Side-chain swaps in a nanobody against Pseudomonas Immunity protein 8

The target is Immunity protein 8 from Pseudomonas: MNAKLKRVHSPDIYNLENHHPECSDDFSFLLQAMIGPADEDGEESFDIEVCTPKWIEKKLGLDEVLVGMHYIIVREYNYQKIIHTIEKFLLSCSGANWNEVSKKVSRLGLWEFESYEDGGHE

The starting nanobody is: QVQLVESGGGLVQPGGSLRLSCAASGFTLSLRYMIWVRQAPGKGPEWIAYIRRLESEIRDDSTKGRFTISRDNAKNTLYLQMTSLKPEDTALYYCARYAAGDRPLAYRGPGTQVTVSS

Every structure and binding outcome here comes from prediction, not measurement.

For the first mutant, Y33F with L54D, the predicted binding outlook is strongly negative relative to the starting parent. The parent's Tyr33, in CDR1, hydrogen-bonds to target Glu49 and the Leu30 backbone, while its Leu54, in CDR2, rests against target Trp55, Lys59 and Leu66. The mutant has no reliable pose, but losing a hydroxyl and putting a charge in a largely greasy patch could both hurt.

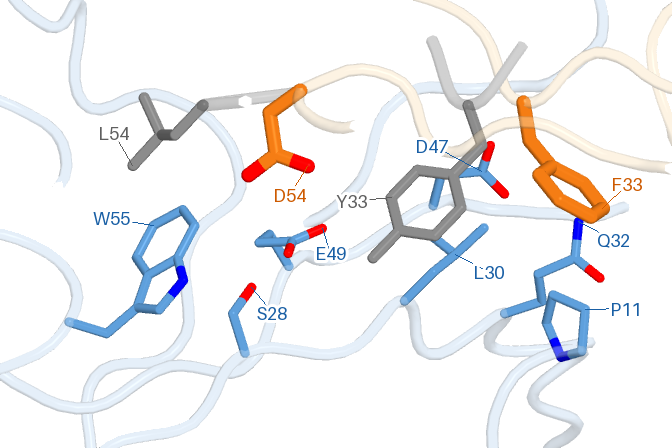
Y33F and L54D near target Leu30, Glu49 and Trp55, with old side chains gray, new ones orange and target residues blue. Only one of the repeated predictions is pictured each time, with dashes for its possible hydrogen bonds; a bond that most other predictions lack is treated as absent in the text.

F27Y with Y107N is predicted to weaken binding. Binder Phe27 in CDR1 only grazes target Tyr116, and binder Tyr107 in CDR3 brushes target Glu112 and Phe113. These faint contacts do not explain the loss, and the mutant's placement is uncertain.

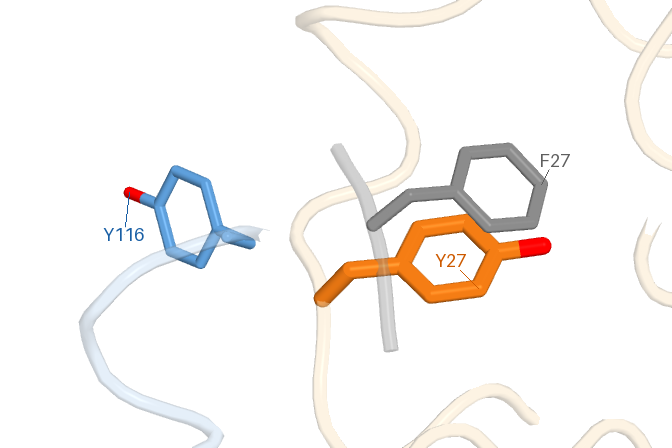
F27Y beside target Tyr116.

If the binder acquires Y33R and D102S, the complex is expected to be far less stable. No dependable pose emerges. Since Asp102 in the parent's CDR3 has no steady partner, suspicion falls on replacing the ring that lies against target Leu30 with a flexible, charged chain.

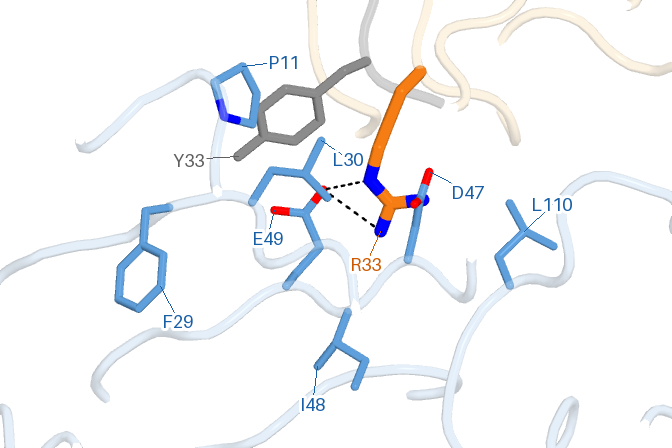
Y33R among target Pro11, Leu30, Asp47 and Glu49.

With F27Y and Y50I, predicted binding is on par with the parent. Binder position 27 loses its faint touch, and isoleucine in CDR2 gives up the hydrogen bond and packing between binder Tyr50 and target Asp12. Those contacts appear dispensable, but the parent stays.

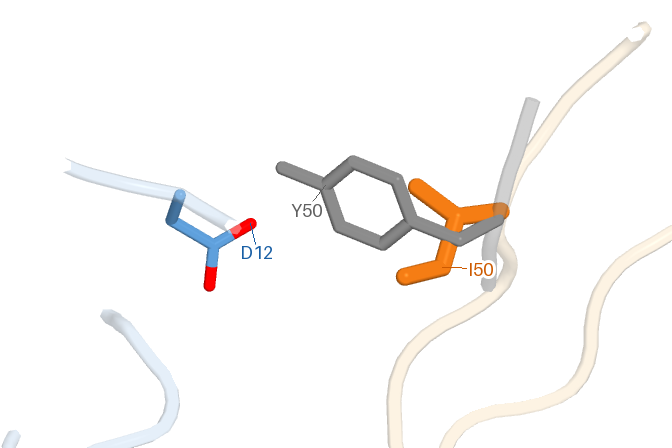
Y50I beside target Asp12.

The computed effect of L54N with A100D is highly favorable for binding, and this mutant becomes the parent. Binder Asn54 still touches target Leu66 and adds hydrogen bonds to target Tyr71 and the Lys59 backbone, suggesting that a neutral polar residue suits this patch. In CDR3, binder Asp100 keeps alanine's contact with target Met34, though near the like charge of target Glu112. Salt bridges also form from binder Arg32 and Asp102 to target Asp47 and Arg7, respectively, while binder Tyr33 lets go of target Glu49. Neither swap can be credited alone.

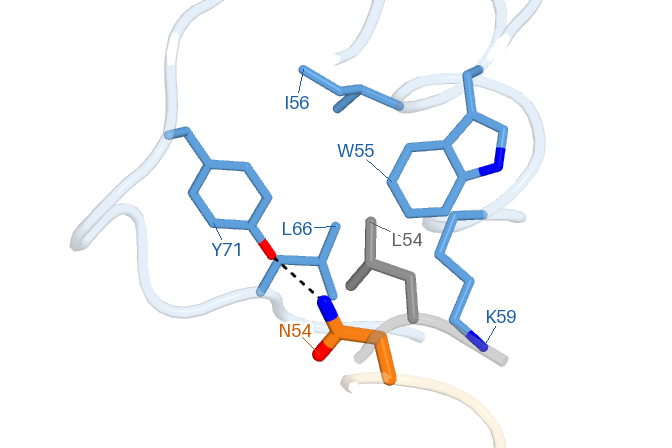
L54N among target Trp55, Lys59, Leu66 and Tyr71.

R53I with Y98N has a sharply negative predicted outlook. In the parent's CDR2, Arg53 bonds to the backbone of target Met69 and leans on target Tyr71; in its CDR3, Tyr98 covers target Pro11 and Gln32. The mutant cannot be placed with confidence, perhaps because shorter side chains give up both footholds.

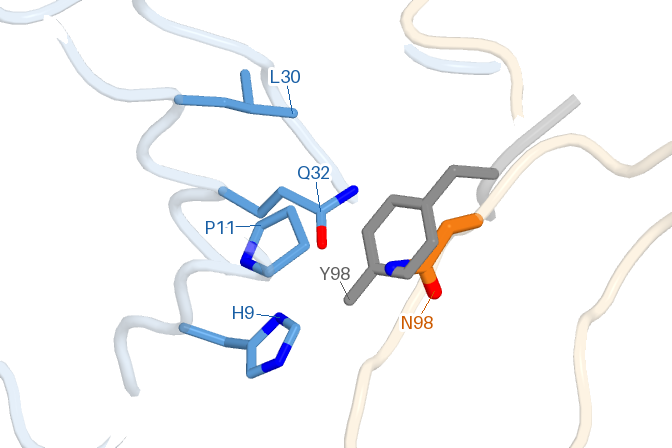
Y98N among target His9, Pro11, Leu30 and Gln32.

D102R with P104A, both in CDR3, strengthens modelled binding, and both swaps are carried forward. Surprisingly, binder position 102 trades its salt bridge with target Arg7 for a like-charge encounter, while position 104 makes no lasting contact either way. The gain may come from rearrangement: binder Asp100 leaves target Glu112 to pair with Arg7 and lie against His9, and the binder's framework Trp47 meets target Pro11.

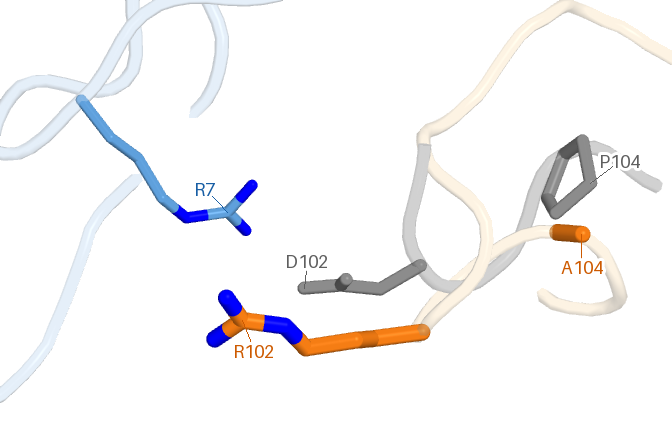
D102R and P104A with target Arg7.

Given R52N and S56A in CDR2, the complex is predicted to be less stable. Binder Arg52 forms a salt bridge with target Asp12, which the shorter, neutral asparagine hardly reaches, while position 56 has no steady contact before or after. The bridge from binder Arg32 to target Asp47 also goes, and new hydrogen bonds elsewhere in CDR2 apparently fail to compensate.

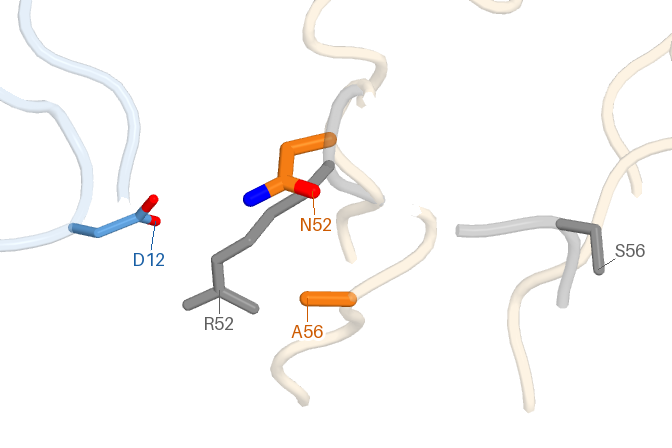
R52N and S56A with target Asp12.

L31F with Y107L is expected to bind much more loosely than the parent. Binder Leu31 in CDR1 nestles against target Leu110, and binder Tyr107 now hydrogen-bonds to target Glu112. Phenylalanine may crowd the first site, and a leucine side chain cannot hydrogen-bond at the second, though there is no trustworthy pose to check.

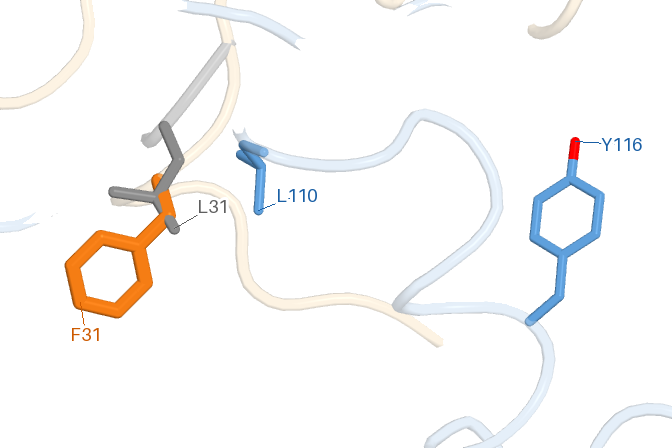
L31F near target Leu110 and Tyr116.

The predicted effect of E55N with S56A in CDR2 is very unfavorable. Locally, only the glancing contact of binder Glu55 with target Lys59 disappears, too little to explain the result. Farther off, some contacts form, but binder Trp47, Tyr98 and Asp100 lose their packing against target Pro11, Leu30 and His9, respectively, so a wider shift may be responsible.

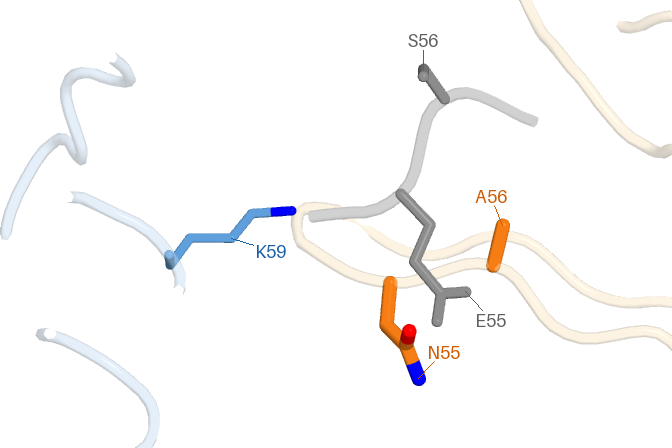
E55N and S56A with target Lys59.

For R52N with G101S, the modelled outlook is negative. Binder Ser101 in CDR3 gains hydrogen bonds to target Arg7 and His9 that glycine lacks, but the salt bridge to target Asp12 is lost again. Two setbacks sharing R52N suggest that the arginine matters, although neither isolates it.

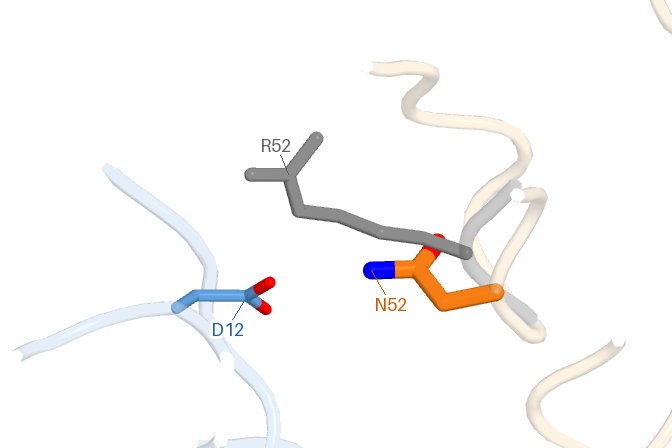
R52N beside target Asp12.

F27N with Y98L greatly weakens predicted binding and leaves no convincing pose. Binder Phe27 merely skims target Glu114, whereas binder Tyr98 hydrogen-bonds to target His9 and fits against His9, Pro11, Leu30 and Gln32. Leucine has neither the flat ring nor the hydroxyl, making Y98L the likelier cause.

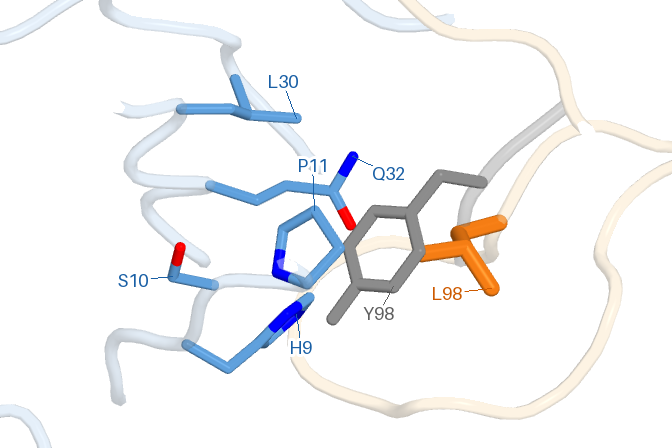
Y98L, overlaid on the parent's pose, among target His9, Pro11, Leu30 and Gln32.

Should the binder take on N54L and D100S, the complex is expected to be much less stable. The pose is uncertain, but restoring leucine removes the amide that can bond to target Tyr71, and serine cannot keep the salt bridge to target Arg7. This supports the value of the binder's Asn54 and Asp100 as a pair without separating them.

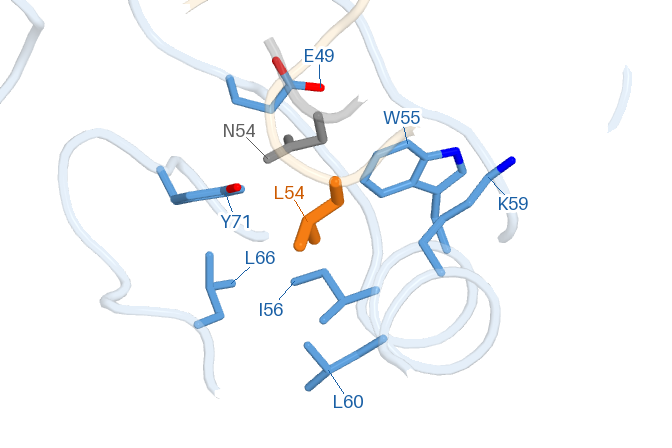
N54L among target Trp55, Lys59, Leu66 and Tyr71.

Y33R with R102Y gives a binder computed to be far looser than the parent, with no settled pose. Tyrosine at binder position 102 would remove a like charge near target Arg7. Any relief is probably outweighed by losing binder Tyr33, which now sits against target Pro11, Asp12 and Leu30 and hydrogen-bonds to Asp12.

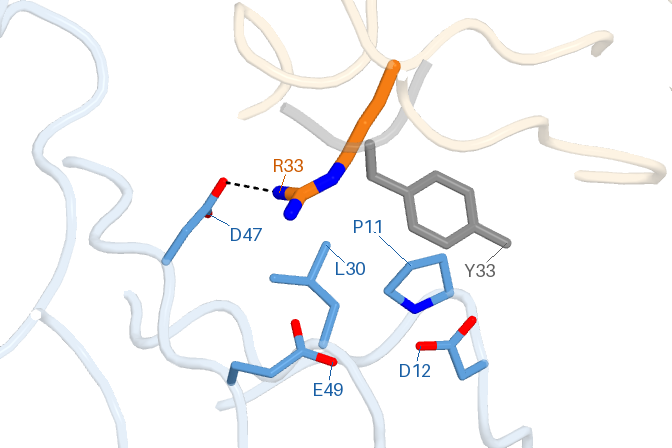
Y33R among target Pro11, Asp12, Leu30 and Glu49.

Y33R with Y98D is predicted to be strongly unfavorable for binding. Both parent tyrosines lie against target Pro11 and Leu30, and the mutant finds no reliable placement. Charged side chains are presumably poor substitutes over these nonpolar residues, since burying a charge costs it its surrounding water.

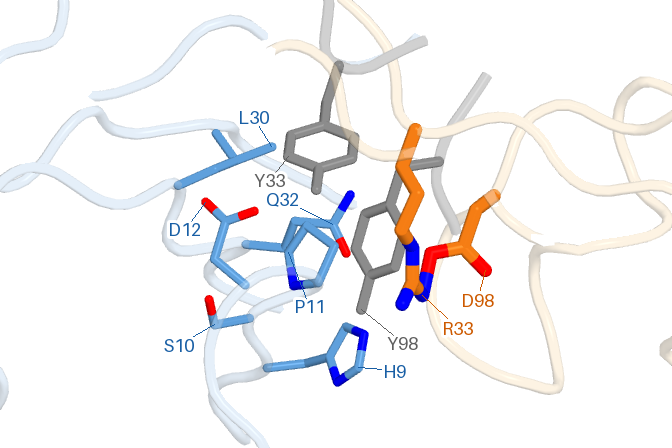
Y98D and Y33R among target His9, Pro11, Asp12 and Leu30.

For E55N with L105E, the predicted outlook is positive, and this mutant becomes the parent. Binder position 55 loses its light touch on target Lys59, position 105 in CDR3 has no steady contact before or after, and binder Asn54 loses its bond to target Tyr71. The contacts do not explain the gain. Because E55N fares badly alongside S56A, it cannot be called helpful by itself.

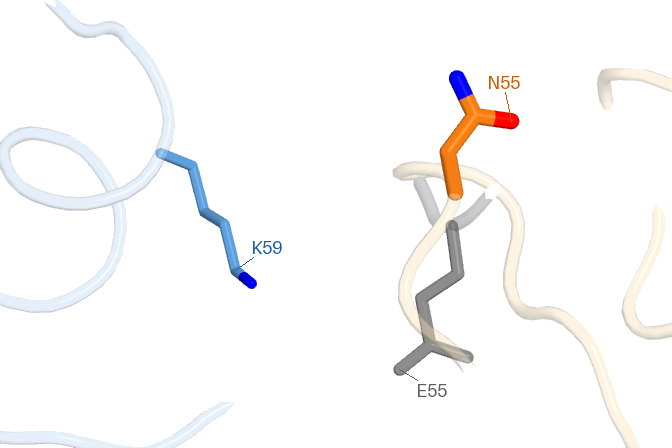
E55N beside target Lys59.

The best design carries L54N, E55N, A100D, D102R, P104A and L105E. It has a confidently modelled interface and is predicted to bind far better than the start: QVQLVESGGGLVQPGGSLRLSCAASGFTLSLRYMIWVRQAPGKGPEWIAYIRRNNSEIRDDSTKGRFTISRDNAKNTLYLQMTSLKPEDTALYYCARYADGRRAEAYRGPGTQVTVSS

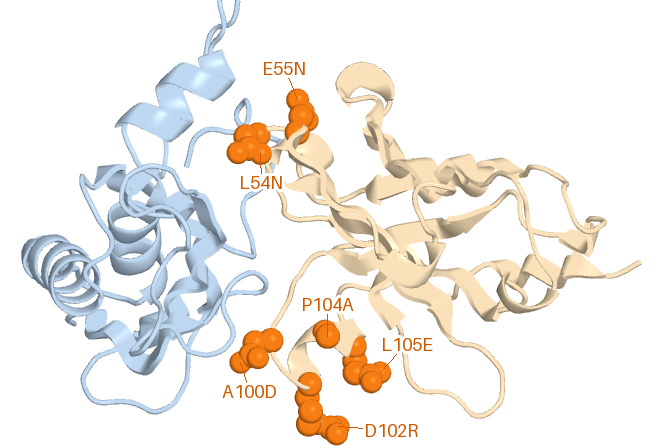
The whole final complex, with the target pale blue, the binder pale orange and side chains that differ from the start as orange spheres.

Against this target, the predictions favor tyrosines at binder positions 33 and 98, whose rings cover target Pro11 and Leu30 and which hydrogen-bond to target Asp12 and His9, respectively. They also favor keeping binder Leu31 against target Leu110 and binder Tyr107 within reach of target Glu112.

Around this core, long basic side chains meet the target's acids. In the best design, binder Arg32, Arg52 and Arg103 pair with target Asp47, Glu49 and Glu112, respectively, Arg52 having switched from target Asp12. Binder Arg53 and Arg97 bond to the target backbone. The predictions also prefer a neutral amide at binder position 54 together with an acid at 100 facing target Arg7.

They argue against charged or smaller residues in place of the two central tyrosines, shortening binder Arg52 or Arg53, and probably an acid at position 54 or alanine at 56. Since every mutant carries two swaps, each preference for a single position remains an inference.